Substitutions in a minibinder against a CHY-type domain-containing protein

The target was a CHY-type domain-containing protein from a Gemmatimonadota bacterium.

Target sequence: MNGEPVFGVGVDAQTRCSHWRGRHDTIALRMKCCERWMACFECHRECTDHPAEVWSIYERDQRAVLCGSCGETLTISEYFNTLSCLHCGTRFNPGCADHYHLYFEIE

Starting binder sequence: GLSARERVNQRGVRLAAVAFRMFGEDSDRVVQLLIDIIKAKTARDKLRYLRRAVREIRRLNGGRISAEGQKLINRMAAIARAQ

Predicted structure:
Amino acid sequence: MNGEPVFGVGVDAQTRCSHWRGRHDTIALRMKCCERWMACFECHRECTDHPAEVWSIYERDQRAVLCGSCGETLTISEYFNTLSCLHCGTRFNPGCADHYHLYFEIE
Amino acid sequence: GLSARERVNQRGVRLAAVAFRMFGEDSDRVVQLLIDIIKAKTARDKLRYLRRAVREIRRLNGGRISAEGQKLINRMAAIARAQ
Repeated sequence: MNGEPVFGVGVDAQTRCSHWRGRHDTIALRMKCCERWMACFECHRECTDHPAEVWSIYERDQRAVLCGSCGETLTISEYFNTLSCLHCGTRFNPGCADHYHLYFEIE
Repeated sequence: GLSARERVNQRGVRLAAVAFRMFGEDSDRVVQLLIDIIKAKTARDKLRYLRRAVREIRRLNGGRISAEGQKLINRMAAIARAQ
């Protein structure tokens, strides 16, 4: 997927994991702390031995969101402003907005 | 700060999360209609999509609109007018 592995528990070809198996759960995130692509926050917690670090409000130009459907990336800013992939149009799980604070600093 | 377009888009993302909390996976059509409202270029088309969203929200609630459903509808209408 974009030439880099996606880590997690039970990860499928569209980056779903054992924790999030819904049709639209097709996002992976590049973690600030280790720069690894993780299928979700719980995957990071289970697969690593360090605490997660959040991207700051000054880092929203980082390409830290991976679309599991097409393999293209989005910046954090782009991700905050869309319900679908800007590259392929696939719909993202809208419930993910409730979990932004696990990955990204919220003002 | 955020541009006017960015503010509308982020309001839309947050409102889609509300729809998902209310209906789970059954929210899919409501969320698509919210996207359609945001993207529509005319007030006529925005109103058409909003009417469809009202119908779907009512359908998901046994033919009635709850207080929470009315709040969701009002917020969708506000997004339609913000553009």

All structures and binding effects described here were predicted by computation, not measured at the bench.

Mutant 1. For Gly12Met with Asp28Glu, the prediction was essentially unchanged binding relative to the starting design. On binder helix 1, Met12 rested against target Leu83, which glycine had only grazed. On helix 2, Glu28 kept the hydrogen bond to target His24 but lost the salt bridge to target Arg91. Binder Arg14 gained contacts with target Ala97 and Tyr100, while Val31 and Ile35 came off target Arg91. Gains and losses may have cancelled, and the starting design remained the current lead.

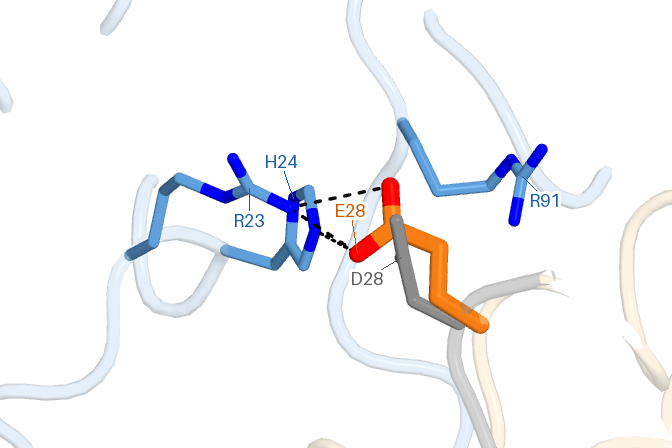
Asp28Glu beside target Arg23, His24 and Arg91, with the old side chain gray, the new one orange and target residues blue. Here and below, any dashes link polar atoms that lie close in one sampled model; the description keeps to bonds found in a majority of the models.

Mutant 2. The verdict on Phe20Trp with Ala80Leu was improved predicted binding. Phe20, on helix 1, had lain against target Pro94 and Gly95, and the larger indole also reached Asn93 in that loop. Leu80, on helix 4, made no lasting target contact, and binder Gln32 and Ile35 loosened from target Arg91. Broader coverage of the loop was a plausible explanation, although neither substitution was tested alone. Both were carried forward.

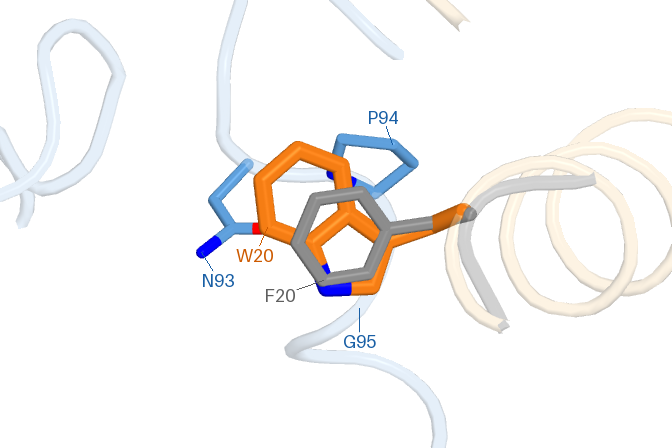
Phe20Trp with target Asn93, Pro94 and Gly95.

Mutant 3. In terms of predicted binding, Lys39Arg with Asp45Thr was a step backward from the current lead. Neither position 39 on helix 2 nor position 45 on helix 3 engaged the target consistently, before or after, so the contacts did not explain the decline. The pair was dropped.

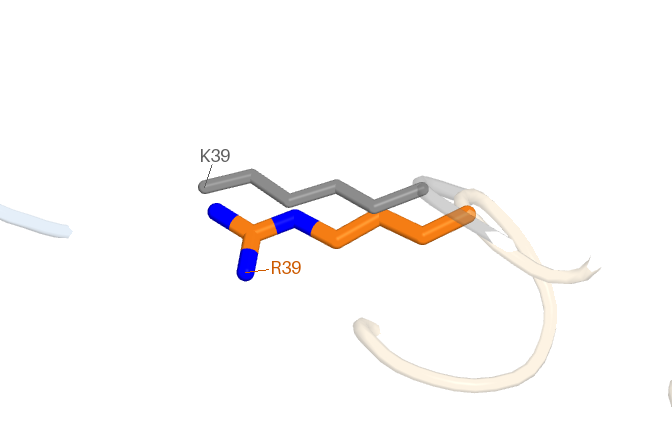
Lys39Arg, with no target residue near enough to be drawn.

Mutant 4. Gly69Ser was predicted to bind about as well as the current lead. This helix 4 position had no persistent target contact as either glycine or serine, which fitted a neutral result. Gly69 stayed.

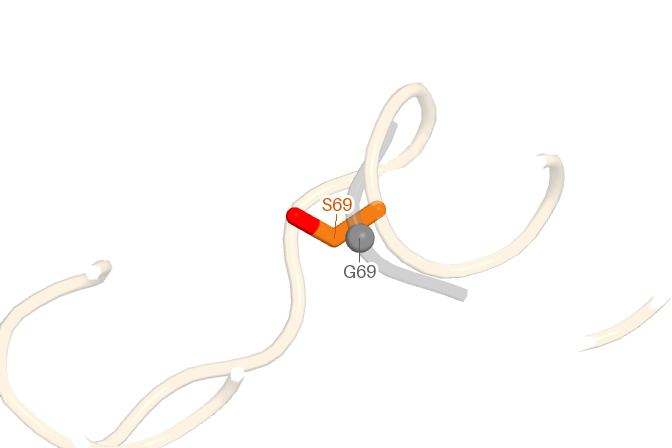
Gly69Ser, with no target residue within drawing range.

Mutant 5. The computed verdict on Gln32Arg with Lys39Arg, both on helix 2, was improved binding. Gln32 had only brushed target Arg91, and Arg32 put a positive charge beside it, normally an unfavorable arrangement. Position 39 still had no stable partner in this model. The benefit may have been indirect: binder Ala17 gained a backbone-to-backbone hydrogen bond with target Pro94, Val31 settled against that proline, and Ile35 returned to target Arg91. Some packing on target Asn81 and Asn93 was lost. Both substitutions entered the current lead, with their separate contributions unresolved.

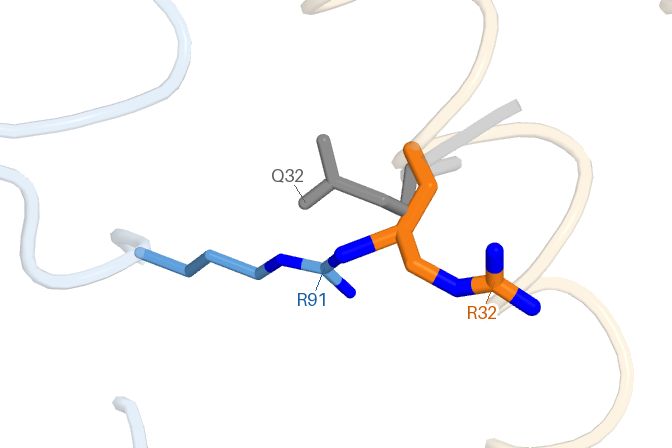
Gln32Arg with target Arg91.

Mutant 6. For modelled binding, Gly12Ser was an improvement over the current lead. Both residues only skimmed target Leu83, so the contacts offered no explanation. Glycine is costly inside a helix, and serine may have steadied helix 1, but that was only an inference. Ser12 was carried forward.

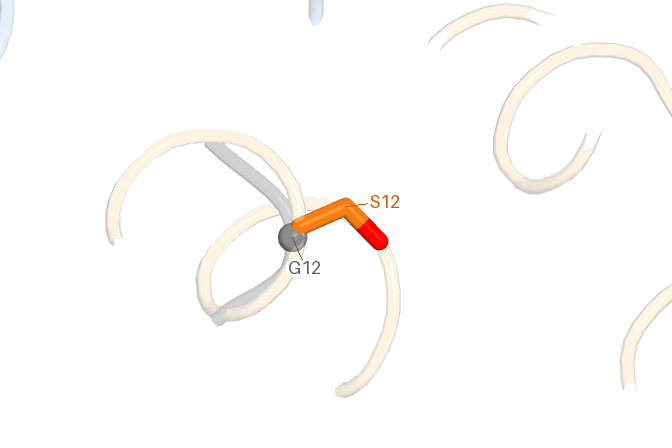
Gly12Ser, with no target residue close enough to appear.

Mutant 7. For Asn9Tyr with Leu34Met, the prediction was greatly weakened binding. In the current lead, Asn9 on helix 1 sat against target Asn81, and Leu34 on helix 2 lay at the fringe of target Leu83. The mutant could not be placed reliably on the target, so its contacts were unknown. A bulky ring might have crowded Asn81, but either substitution could have been responsible. Neither was kept.

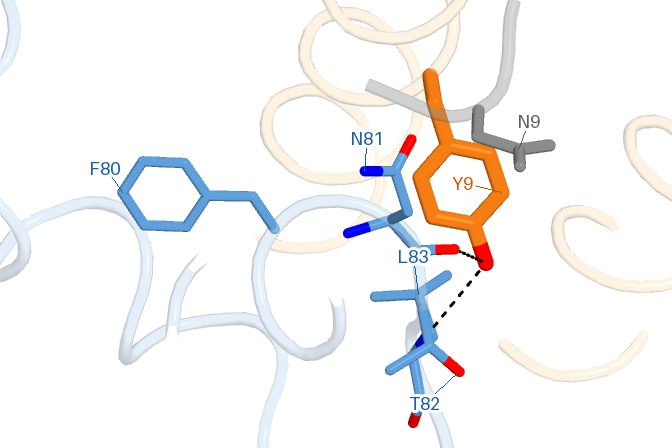
Asn9Tyr with target Phe80, Asn81, Thr82 and Leu83.

Mutant 8. The verdict on Trp20Thr was sharply reduced predicted binding. Tryptophan had covered target Pro94 and Gly95, whereas threonine made only glancing contact with them and with Asn93. Binder Ala17 also lost its backbone hydrogen bond and its packing on this loop. Proline and glycine offer a good surface for a flat aromatic ring, and a short, branched side chain probably could not span it. Trp20 was retained.

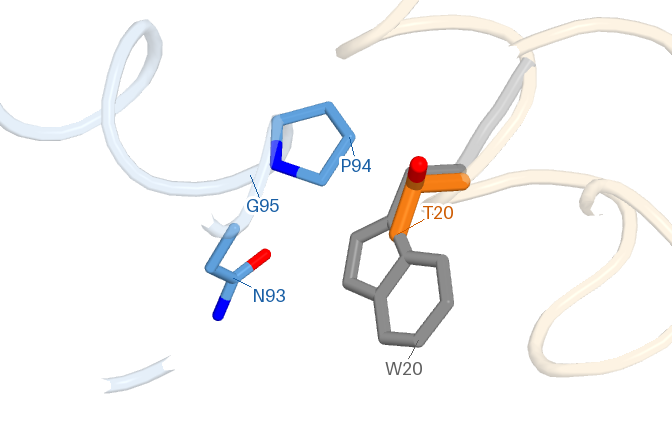
Trp20Thr with target Asn93, Pro94 and Gly95.

Mutant 9. In terms of computed binding, Glu6His with Arg39Lys was a large step backward. On helix 1, position 6 traded a faint contact with target Asn81 for packing against target Leu86. Arg39 hydrogen-bonded to target Ser84 in the model of the current lead, and Lys39 did not. Helix 1 contacts also rearranged: Val8 engaged target Asn81 and Thr82 in place of Asn9 and Val13, and Ala17 lost its bond to target Pro94. That rearrangement may have been the cost, and the pair was discarded.

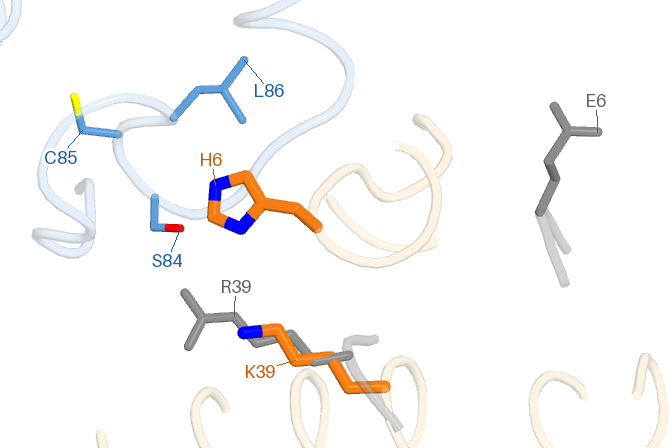
Glu6His and Arg39Lys with target Ser84, Cys85 and Leu86, the old binder laid onto the new pose.

Mutant 10. Arg39Lys alone left predicted binding about level with the current lead. Lysine kept the positive charge but reduced the hydrogen bond with target Ser84 to a passing contact. That bond therefore seemed dispensable, which pointed to Glu6His, alone or in combination, as the trouble in mutant 9. The current lead kept Arg39.

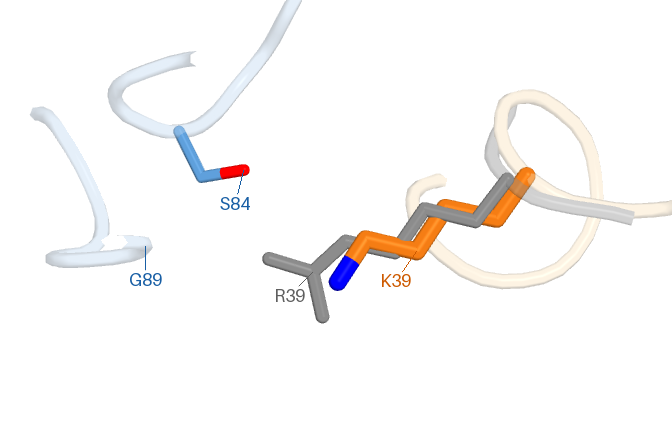
Arg39Lys with target Ser84 and Gly89.

Mutant 11. The modelled verdict on Ala16Ile was severely reduced binding. The methyl group of Ala16, on helix 1, had fitted against target Leu83, and with isoleucine no trustworthy bound arrangement emerged. Extra hydrophobic surface next to a leucine can help, but here there was probably no room for a larger, branched side chain. Ala16 stayed.

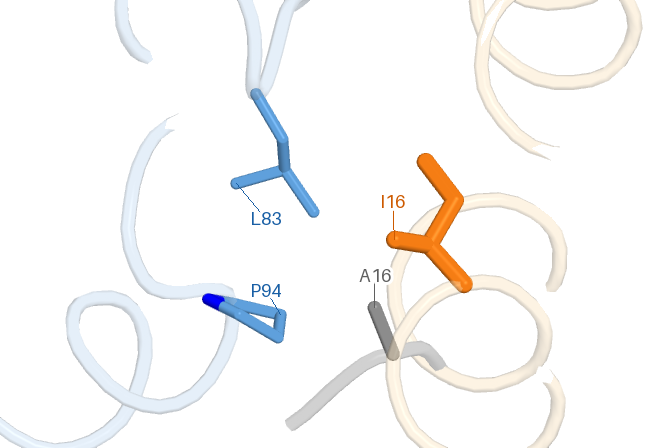
Ala16Ile with target Leu83 and Pro94.

Mutant 12. For expected binding, Gln10Glu was a major setback from the current lead. Gln10, on helix 1, had leaned on target Phe80, while Glu10 made a backbone hydrogen bond to target Asn81 and the binder shifted. Binder Glu6 gained hydrogen bonds to target Thr82 and Ser84, and Arg7 paired with target Glu78. However, Asn9 came off target Asn81, and Ala17 left target Pro94 and Gly95. A carboxylate probably suited the aromatic neighbor less well than a neutral amide, and the new polar contacts apparently did not compensate. Gln10 was kept.

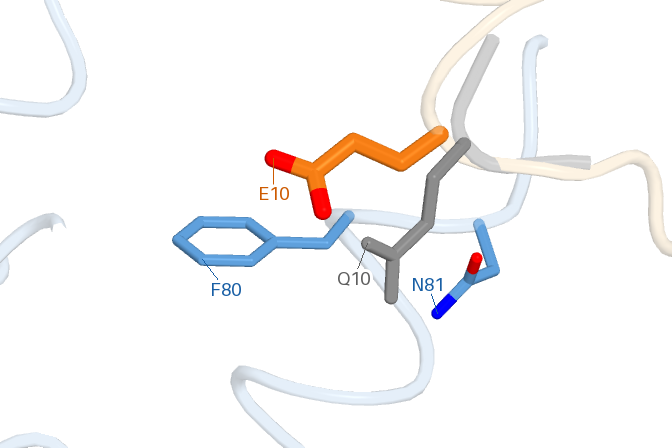
Gln10Glu with target Phe80 and Asn81.

Mutant 13. For Leu34Phe with Arg39Lys, the prediction was weakened binding. Phe34 reached target Leu83 no better than leucine had, and Lys39 again gave up the bond to target Ser84. Binder Trp20 gained a hydrogen bond to target Asn93 and Glu25 a salt bridge to target Arg23, but Ala17 and Trp20 both left target Gly95, and the backbone bond to Pro94 disappeared. Since Arg39Lys alone had been neutral, the added bulk at position 34 was the likelier cause. Neither was adopted.

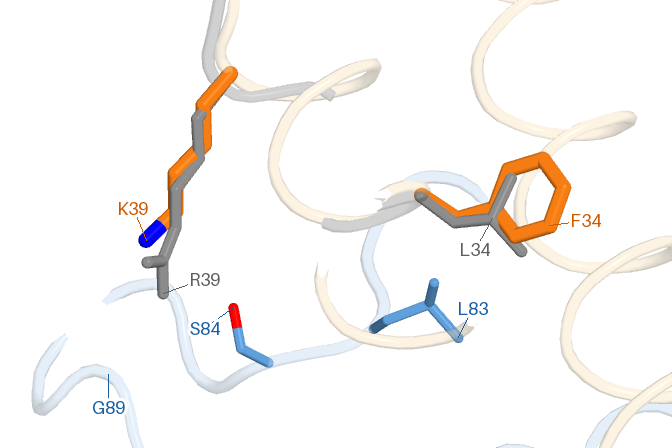
Arg39Lys and Leu34Phe with target Leu83, Ser84 and Gly89.

Mutant 14. The verdict on Ile38Lys was reduced predicted binding. Ile38, on helix 2, had nestled against target Thr82 and Leu83, whereas lysine only grazed target Asn81, Thr82 and Leu86. Neighboring Arg39 also lost its bond to target Ser84. A flexible, charged side chain was probably a poor replacement for compact hydrophobic packing beside Leu83, and Ile38 remained.

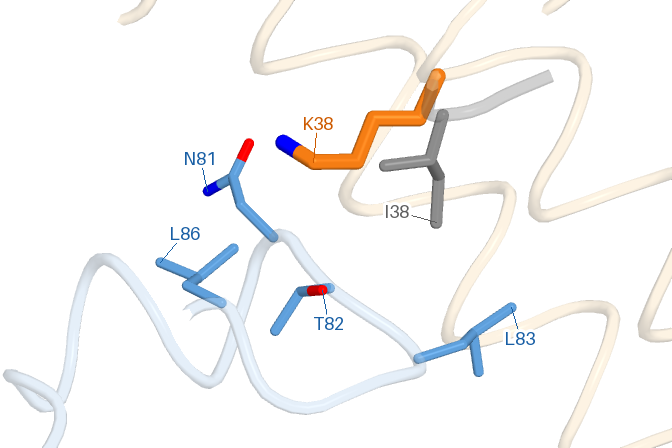
Ile38Lys with target Asn81, Thr82, Leu83 and Leu86.

Mutant 15. In terms of modelled binding, Ala17Ile with Arg21Glu fell far behind the current lead. Both positions lay on helix 1. Ile17 touched target Ala97 in place of alanine's backbone bond to Pro94 and packing on Gly95. Glu21 turned a salt bridge with target Asp98 into a close approach of two negative charges. Packing on target Phe80, Asn81 and Thr82 suffered too. Crowding and repulsion were both plausible, but this mutant could not separate them. Both substitutions were dropped.

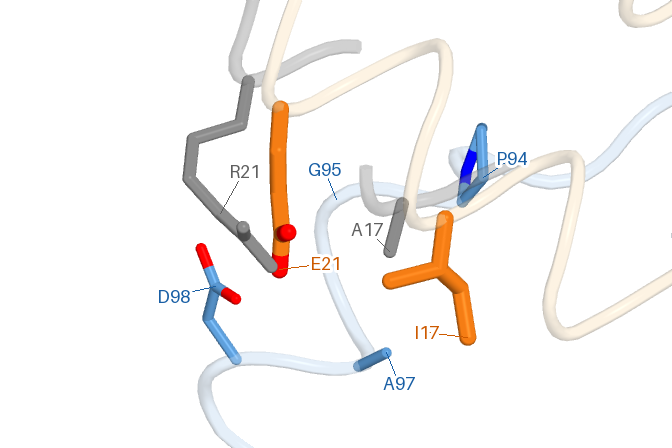
Ala17Ile and Arg21Glu with target Pro94, Gly95, Ala97 and Asp98.

Mutant 16. Arg21Met was predicted to bind far more weakly than the current lead. Methionine, long but uncharged, lost the salt bridge to target Asp98 and found no regular partner. Binder Ala17, Trp20 and Val31 also lost contacts with target Pro94 or Gly95. Removing the arginine was thus damaging even without adding repulsion, suggesting that the salt bridge helped hold the binder against the adjacent loop. Arg21 stayed.

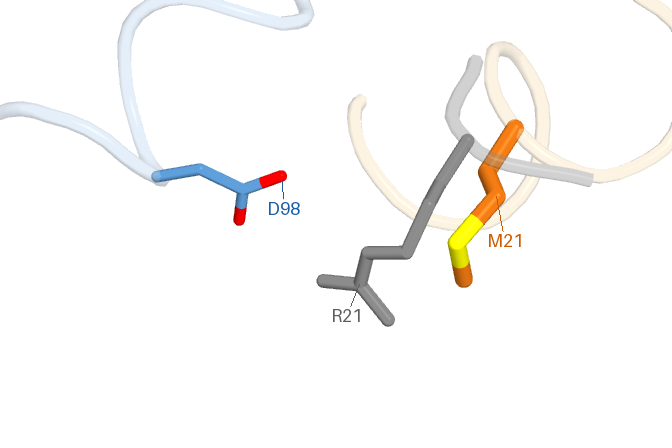
Arg21Met with target Asp98.

Mutant 17. The computed verdict on Gln10Tyr was greatly reduced binding. Tyrosine kept the contact with target Phe80 and added packing on target Tyr100 and a backbone hydrogen bond to Asn81, so the local contacts did not explain the result. On helix 2, however, Ile38 lost target Thr82 and Arg39 lost target Ser84. Accommodating the ring may have disturbed the fit of that helix. The substitution was not kept.

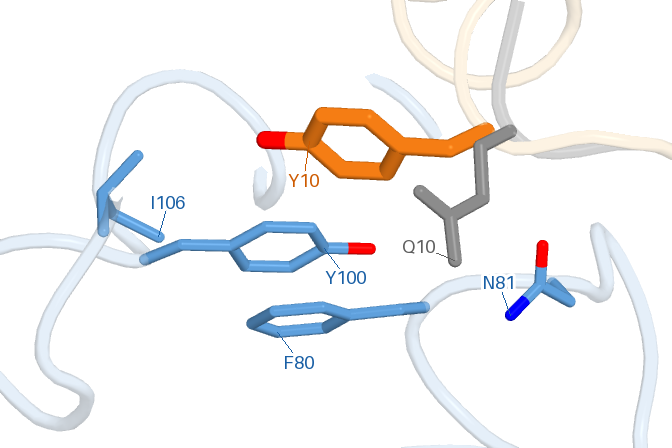
Gln10Tyr with target Phe80, Asn81, Tyr100 and Ile106.

Mutant 18. For predicted binding, Ala16Arg with Ala17Glu was a large step down from the current lead. Ala16 had rested on target Leu83 and Ala17 had engaged target Pro94 and Gly95, but the mutant yielded no dependable model of the complex. Long, charged side chains probably could not fit where helix 1 approached the target so closely, though their individual effects were unknown. Both alanines were retained.

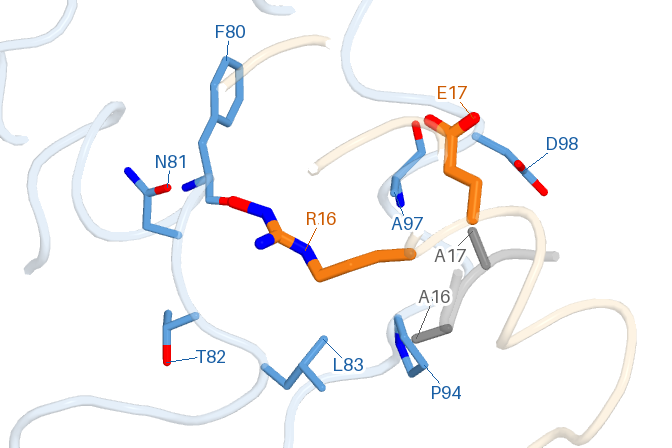
Ala17Glu and Ala16Arg with target residues including Asn81, Leu83, Pro94 and Asp98.

The best design overall was mutant 6, which carried Gly12Ser, Phe20Trp, Gln32Arg, Lys39Arg and Ala80Leu. Its predicted binding was far better than that of the starting design, and its interface was modelled with confidence.

Final binder sequence: GLSARERVNQRSVRLAAVAWRMFGEDSDRVVRLLIDIIRAKTARDKLRYLRRAVREIRRLNGGRISAEGQKLINRMAAILRAQ

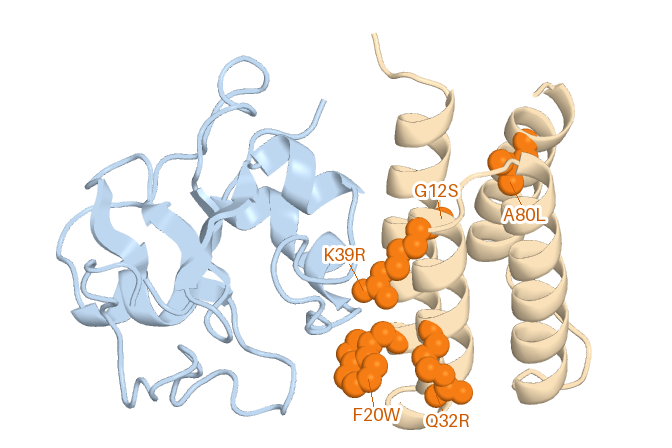
The whole final complex, with the target pale blue, the binder pale orange and the side chains that differ from the start as orange spheres.

Against this target, the predictions favored a binder whose helix 1 fitted closely along target Phe80 to Leu83 and Pro94 to Asp98. That meant neutral amides at binder positions 9 and 10, facing Asn81 and Phe80, and valine at 13 against Asn81, Thr82 and Leu83. It also meant alanines at 16 and 17, a large aromatic at 20 over Pro94 and Gly95, and arginine at 21 to pair with Asp98. Serine was preferred to glycine at 12.

On helix 2, the favored design placed hydrophobic Val31 on target Pro94, and Ile35 and Ile38 around target Leu83, while Asp28 paired with target Arg91. Position 39 accepted arginine or lysine. Arg32 arrived in a successful pair, but its own role stayed unclear.

The predictions argued against bulk at binder position 16, a small residue at 20, loss of the positive charge at 21, glutamate or tyrosine at 10, and lysine at 38. Histidine at 6 and larger residues at 9, 17 and 34 were also suspect, although tested only in pairs. Several poorer mutants gained new contacts while losing the backbone hydrogen bond between binder Ala17 and target Pro94, so the models favored preserving that close fit over adding contacts elsewhere.